# A Nanobody Against a Plasmid Stabilization Protein

A tryptophan on a strand near the N-terminus marks this site on a bacterial plasmid stabilization protein. Beside it lie helices that mix a tyrosine and leucines with several lysines, whose side chains offer both hydrocarbon stems and charged tips.

Target sequence: MIEIVWGPRFKRAYKKKLKQYPEIKQQLSAALNLFAKNPYHPLLKTHKLGGPLKWNYAFSLGYDLRVVFKFLDKEEVFLETIGTHEEVY

Starting nanobody, the binder: QVQLQESGGGLVQAGGSLRLSCAASGSTSSIYGMGWYRQAPGKLRELVAAIFSDGSTIYADSVKGRFTISRDNAKNTVYLQMNSLKAEDTAVYYCNAELVGPSLFEVYWGQGTQVTVSS

Computed backbone of the complex, before any changes:
Amino acid sequence: MIEIVWGPRFKRAYKKKLKQYPEIKQQLSAALNLFAKNPYHPLLKTHKLGGPLKWNYAFSLGYDLRVVFKFLDKEEVFLETIGTHEEVY
Amino acid sequence: QVQLQESGGGLVQAGGSLRLSCAASGSTSSIYGMGWYRQAPGKLRELVAAIFSDGSTIYADSVKGRFTISRDNAKNTVYLQMNSLKAEDTAVYYCNAELVGPSLFEVYWGQGTQVTVSS
Repeated sequence: MIEIVWGPRFKRAYKKKLKQYPEIKQQLSAALNLFAKNPYHPLLKTHKLGGPLKWNYAFSLGYDLRVVFKFLDKEEVFLETIGTHEEVY
Repeated sequence: QVQLQESGGGLVQAGGSLRLSCAASGSTSSIYGMGWYRQAPGKLRELVAAIFSDGSTIYADSVKGRFTISRDNAKNTVYLQMNSLKAEDTAVYYCNAELVGPSLFEVYWGQGTQVTVSS
């Protein structure tokens, strides 16, 4: 199982999404359960980012939302932020 | 692993006040946030207010200035003070808790308590 650390920027972004997107709690819970078992589960659409974000990856939650993260090691990840396509890229 | 018990709902005249309570029990050490959602008939469930372990709070725009969320950390209980109640505040109010740990993100809901605001 992958260990998942919530970063301070991720926490702030998540709180902002709570007002706009009431179902985000259930979507995030479902996605993190899949992610902890397999970061590359097909439903997550996990992919590596480029340019200034070349050390980061993203996975999808639901319509237009994604989580940006980085690996701390083989079994541990750090969540950087959450947002829409426009907010993240 | 966490149980949530709401109390304090009821019938109240418009302009009146109610105080909701939600007590959390069980494995409460990982609670990151607690709060209140509400759902009126035929509407989607919406956030009302939330309070987090760092003390920060969030309010829906429709309740800001009228509702206040607070927490008694010793009792793992959150309160929602609802003042200047309006007919549109009529709904079932659900307590919610979220737990965050290294491999853990769990969301718990209470059974709900009815708030009815009559004119």

Both chains are numbered sequentially, without an antibody numbering scheme. All structures and binding effects here are computed estimates that only experiments could confirm. Each candidate is built from, and compared with, the best design so far, called the current lead.

## CDR1 and the lysine-rich helices

The first candidate carries Y32F in CDR1, where the binder's Tyr32 rests against the target's Trp6 and Lys11. It comes out ahead in the prediction and becomes the current lead. Phe32 keeps those partners and adds Tyr14 and Lys15, while the binder's Glu98 gains packing against target Lys25. Without its hydroxyl, the ring probably settles more easily among aromatic rings and lysine stems.

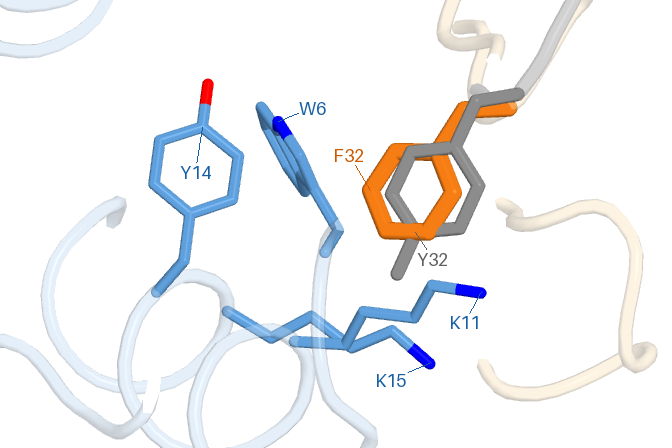
Y32F with target Trp6, Lys11, Tyr14 and Lys15, showing the old side chain in gray, the new one in orange and target residues in blue. Here and below, any dashes link polar atoms that lie close in one sampled model; a bond that most other predictions lack is treated as absent in the text.

S56R+E98Y changes two polar binder residues. Ser56 in CDR2 hydrogen-bonds to target Lys15, while Glu98 in CDR3 hydrogen-bonds to Tyr14, forms a salt bridge with Lys25 and packs against both. Computed binding goes down sharply, and no reliable pose emerges. Adding a positive charge and removing a negative one plausibly clashes with the lysines, though either substitution could be responsible.

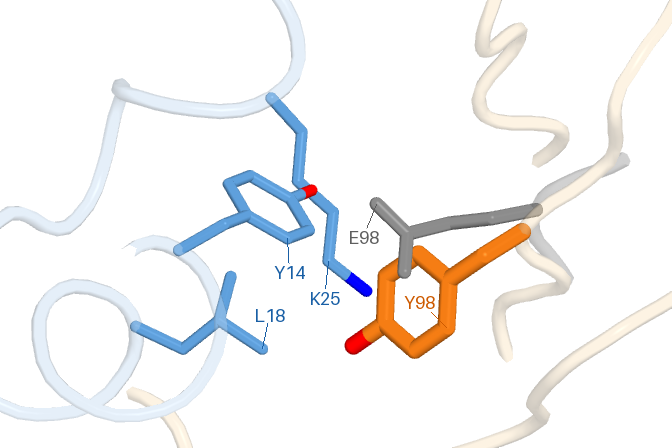
E98Y overlaid on the lead's pose, with target Tyr14, Leu18 and Lys25.

## CDR3 along Ser29 and Asn33 of the target

E106D shortens a binder glutamate that has no lasting contact with the target. The prediction is essentially unchanged, and the current lead stays. Asp106 only grazes target Ser29, apparently too lightly to matter.

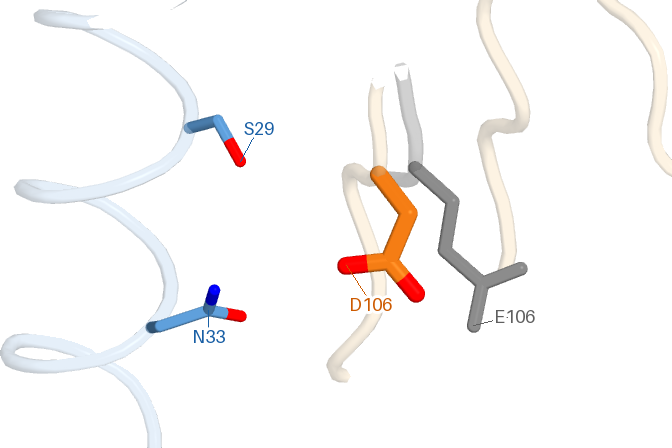
E106D with target Ser29 and Asn33.

L104Q+E106D pairs that substitution with one at the binder's Leu104, which also lacks a steady partner. The predicted effect is positive, and both are carried forward. Gln104 brushes target Asn33, and Asp106 brushes Ser29 and Asn33. Since E106D alone was neutral, the glutamine seems to make the difference. A polar side chain may suit this exposed edge, although such faint contacts explain little.

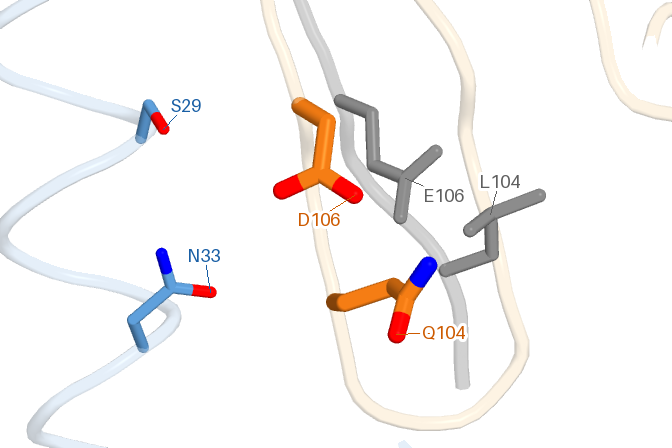
L104Q+E106D with target Ser29 and Asn33.

Q104L+V107I restores leucine where Gln104 skims target Asn33 and enlarges the binder's Val107, which lies against Lys25. This candidate is inferior by the score and is set aside. Leu104 has no stable contact, while Ile107 reaches Ser29 as well as Lys25. The added packing apparently cannot offset the loss of the glutamine.

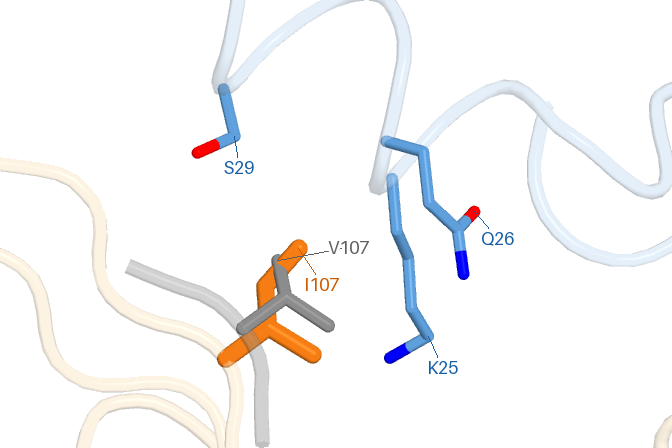
V107I with target Lys25, Gln26 and Ser29.

V107I alone again extends the valine that touches target Lys25. Computed binding holds about level, so Val107 stays. The isoleucine again reaches Ser29, which shows that an extra contact need not bring a gain. It also points to Q104L as the cause of the preceding decline.

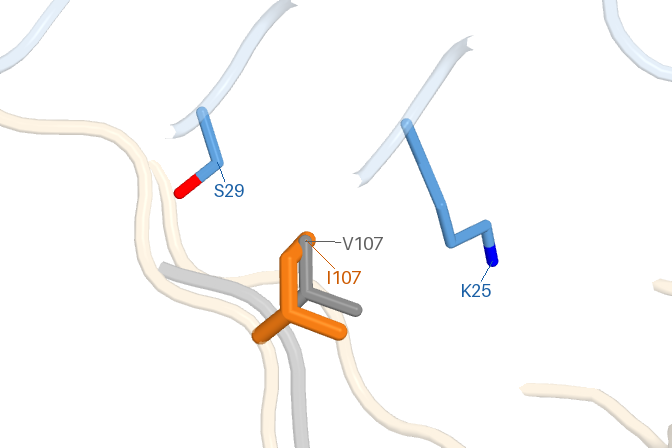
V107I with target Lys25 and Ser29.

## The surface around Trp6 and Tyr14 of the target

F32D+S103N replaces the binder's Phe32, which packs against target Trp6, Lys11 and Tyr14, and its Ser103, which hydrogen-bonds to the backbone of Ile2. The pair is expected to reduce affinity greatly, and the model cannot place the binder with confidence. Despite the nearby lysines, aspartate is probably a poor stand-in for a ring on this nonpolar patch. Asparagine may also disturb the backbone bond.

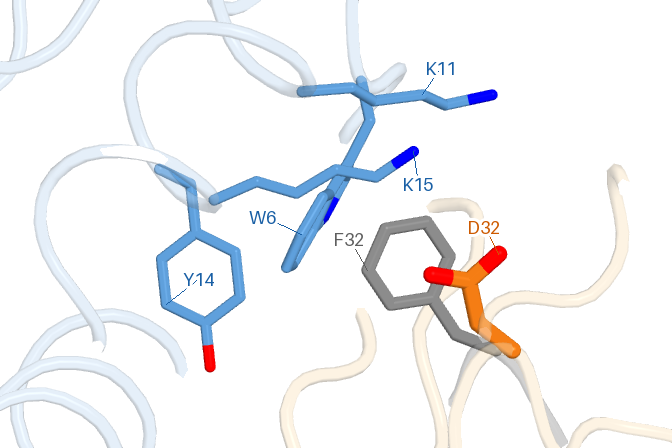
F32D overlaid on the lead's pose, with target Trp6, Lys11, Tyr14 and Lys15.

In D54E+F105N, the binder's Asp54 is the salt-bridge partner of target Lys15. Its Phe105 lies among Trp6, Tyr14, Leu28, Ser29 and Leu32, with a backbone hydrogen bond to Ser29. The candidate falls far behind in the prediction, with no dependable binding geometry. D54E preserves the charge, so a small polar asparagine in the hydrophobic pocket is the likelier culprit, though neither is tested alone.

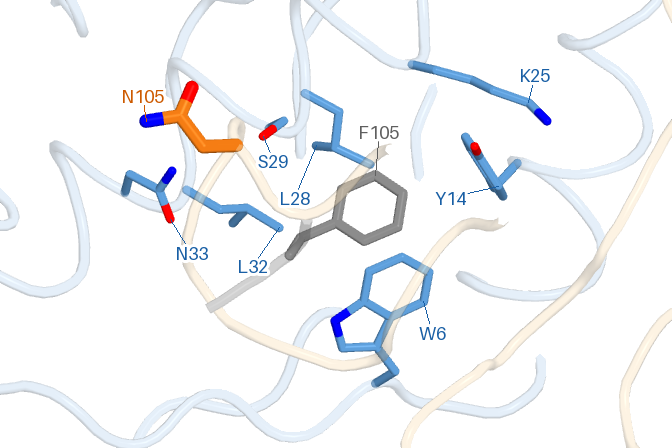
F105N overlaid on the lead's pose, with target Trp6, Tyr14, Leu28, Ser29 and Leu32 among the residues drawn.

E98V+V100M alters the binder's Glu98, which links target Tyr14 and Lys25, and its Val100, which touches Trp6. The predicted effect is strongly negative, and the pose becomes uncertain. Valine can form neither the hydrogen bond nor the salt bridge, and a long, flexible methionine may fit the tryptophan less well.

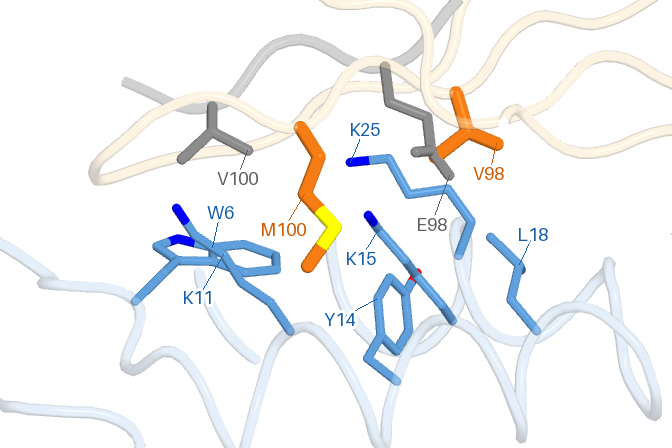
E98V+V100M with target Trp6, Lys11, Tyr14, Lys15, Leu18 and Lys25.

E98D+F105A shortens the acid between target Tyr14 and Lys25 and removes the ring that sits by Trp6, Leu28 and Leu32. Computed binding drops steeply. Asp98 retains the hydrogen bond and salt bridge but no longer packs on Tyr14, and Ala105 keeps only Leu32 and the backbone bond to Ser29. Elsewhere in the binder, Phe32 gains contact with target Lys15, and Tyr37 loses a hydrogen bond to Lys25. The emptied pocket is probably the main cost, though the shorter acid may contribute.

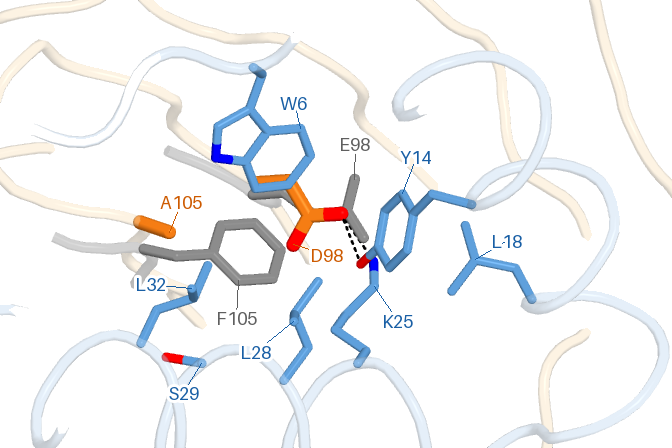
E98D+F105A with target Trp6, Tyr14, Lys25, Leu28 and Leu32 among the residues drawn.

F105H exchanges only the binder ring that packs against target Trp6, Tyr14, Leu28, Ser29 and Leu32. It comes out behind in the prediction. His105 keeps most of that packing and adds a hydrogen bond to the Ser29 backbone, but loses Tyr14, and the binder's Tyr37 again lets go of its bond to Lys25. The new bond seems insufficient to pay for burying a smaller, more polar ring.

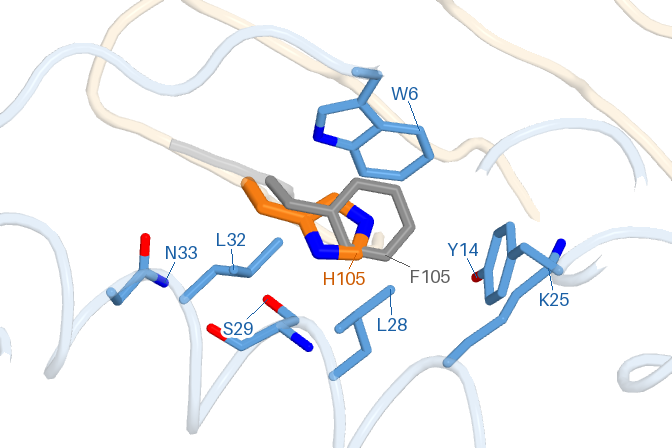
F105H with target Trp6, Tyr14, Leu28, Ser29 and Leu32 among the residues drawn.

## CDR2 and CDR3 across the target's helices and strand

I58M+E98R changes the binder's Ile58, which lies along target Lys15 and Lys19, and reverses the charge of Glu98, the partner of Tyr14 and Lys25. By the score it is far inferior, and no trustworthy pose is found. Arginine facing Lys25 would turn attraction into repulsion, which probably obscures any effect of the methionine.

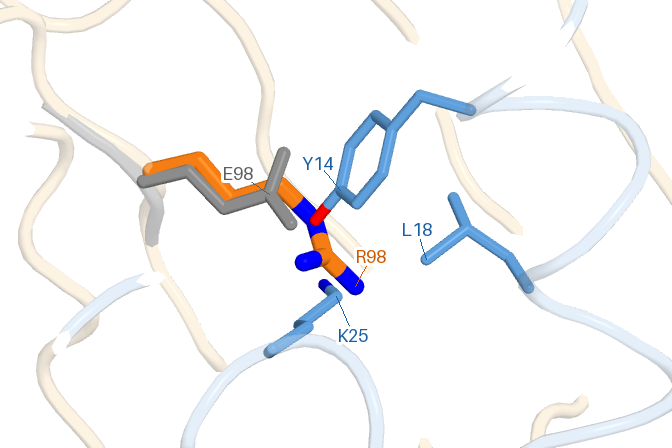
E98R overlaid on the lead's pose, with target Tyr14, Leu18 and Lys25.

I58L moves a branch point in the binder residue resting on target Lys15 and Lys19. Predicted affinity scarcely shifts, and Ile58 is retained. Leu58 keeps Lys15 and trades Lys19 for Leu18, apparently an even exchange of nonpolar surface.

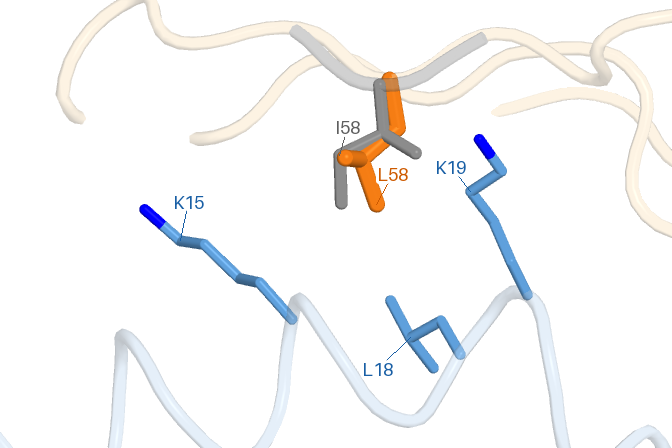
I58L with target Lys15, Leu18 and Lys19.

F52Y+V100I adds a hydroxyl to the binder's Phe52, which covers target Lys15 and Leu18, and a methyl group to Val100, beside Trp6. The pair is expected to enhance affinity and becomes the current lead. Both residues keep their partners, while the binder's Phe32 loses contact with Trp6 and its Tyr37 loses the hydrogen bond to Lys25. The contacts do not explain the gain. Slightly fuller packing is possible, but neither substitution can be credited separately.

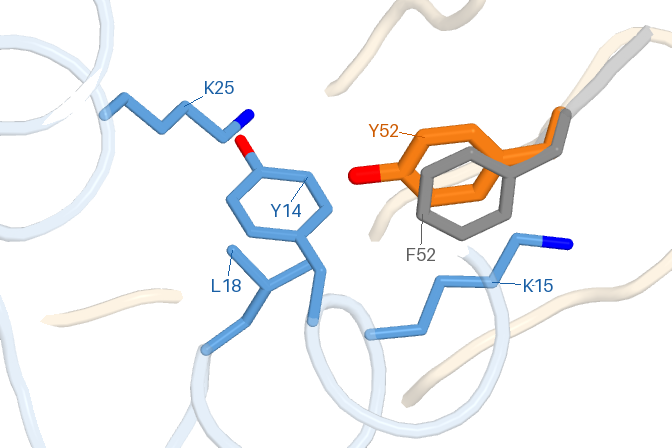
F52Y with target Tyr14, Lys15, Leu18 and Lys25.

I100H+F105L changes two binder residues that touch target Trp6. Phe105 also packs on Leu28, Ser29 and Leu32, and its backbone now bonds to both Ser29 and Asn33. Computed binding goes down markedly. His100 still meets Trp6, and Leu105 keeps the same packing partners but loses the bond to Asn33. A polar histidine and a smaller, nonaromatic leucine may touch the same residues yet complement them less well.

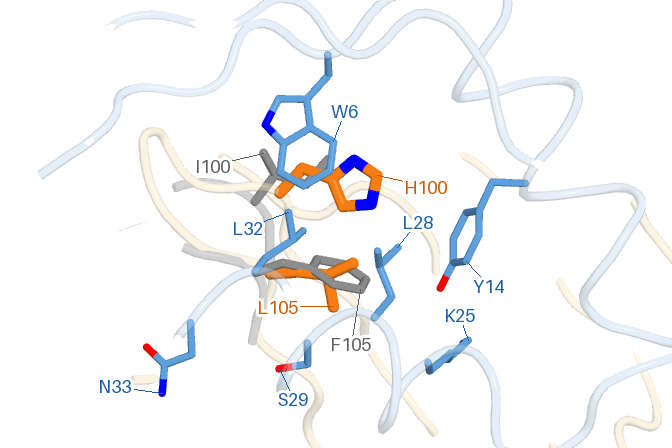
I100H+F105L with target Trp6, Leu28, Ser29, Leu32 and Asn33 among the residues drawn.

S56G+I58P replaces the binder's Ser56, hydrogen-bonded to target Lys15, and Ile58, packed against Lys15 and Lys19. The predicted effect is heavily negative, with no settled pose. Glycine lacks the serine hydroxyl and loosens the backbone, while proline may distort the strand leaving CDR2.

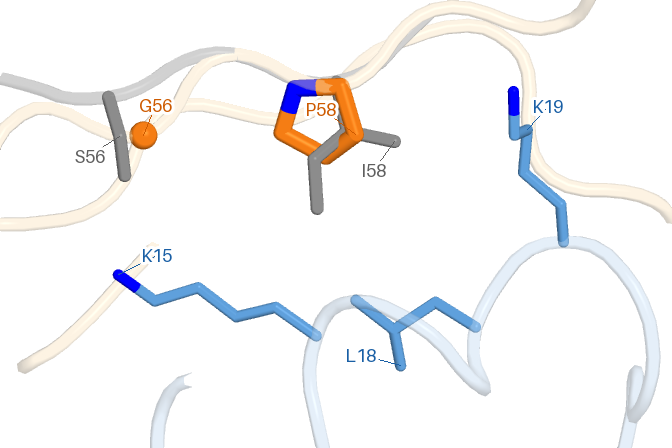
I58P overlaid on the lead's pose, with target Lys15, Leu18 and Lys19.

Y52H+I100V shrinks the binder ring over target Lys15 and Leu18 and returns the isoleucine at Trp6 to valine. It lands far behind in the prediction and cannot be positioned reliably. Earlier leads accommodated Val100, so suspicion falls on histidine, which offers the helix less hydrophobic surface, although it is not tested alone.

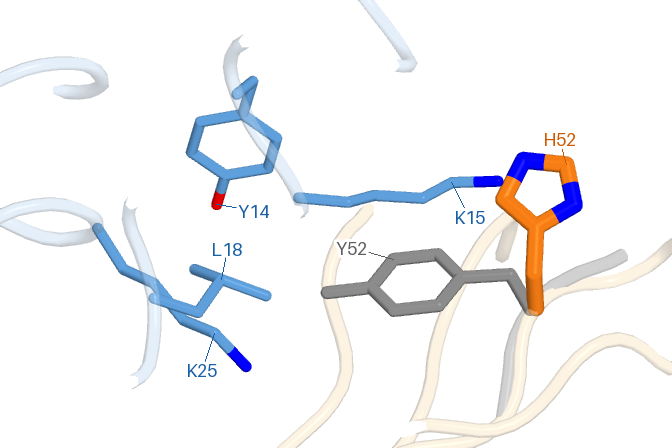
Y52H overlaid on the lead's pose, with target Tyr14, Lys15, Leu18 and Lys25.

## What the site asks of a binder

The best design overall carries Y32F+F52Y+V100I+L104Q+E106D. It is far superior to the starting nanobody by the score, and its interface is predicted with confidence.

Final sequence: QVQLQESGGGLVQAGGSLRLSCAASGSTSSIFGMGWYRQAPGKLRELVAAIYSDGSTIYADSVKGRFTISRDNAKNTVYLQMNSLKAEDTAVYYCNAELIGPSQFDVYWGQGTQVTVSS

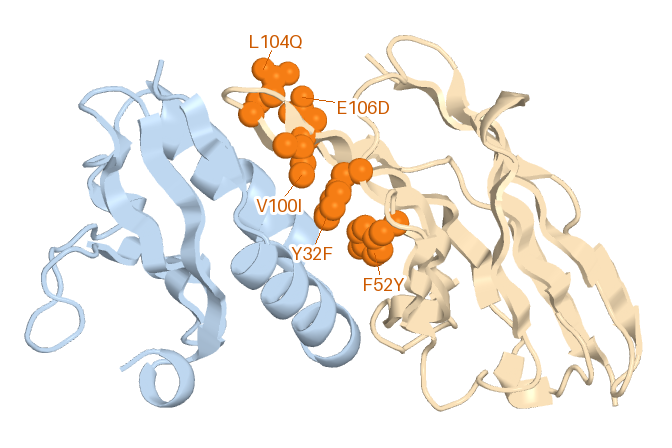
The whole final complex, with the target in pale blue, the binder in pale orange and the side chains that differ from the start as orange spheres.

The predictions favor a hydrophobic center. The binder's Phe105 fills the pocket formed by target Trp6, Leu28 and Leu32, and every candidate that replaces it fares worse. Position 32 prefers phenylalanine to tyrosine against target Lys11, Tyr14 and Lys15. Position 52 suits a large aromatic ring over Lys15 and Leu18, and position 100 a branched aliphatic side chain on Trp6, with tyrosine and isoleucine the best pairing tried. Isoleucine and leucine serve about equally at 58, as do valine and isoleucine at 107.

Around that center, the modelled interface meets lysines with acids. The binder's Glu98 engages target Lys25 and Tyr14, Asp54 and Ser56 hold Lys15, and framework Asp61 pairs with Lys19. At the edges, the binder's Pro102 and Ser103 bond to the target's N-terminal backbone, Asp106 bonds to Asn33, and position 104 favors glutamine over leucine.

The predictions argue against positive charge facing the lysines, loss of the acid at 98, small or polar replacements for the central rings, and glycine with proline in CDR2. Most of these warnings come from paired substitutions, so they apply more firmly to the combinations than to any single residue.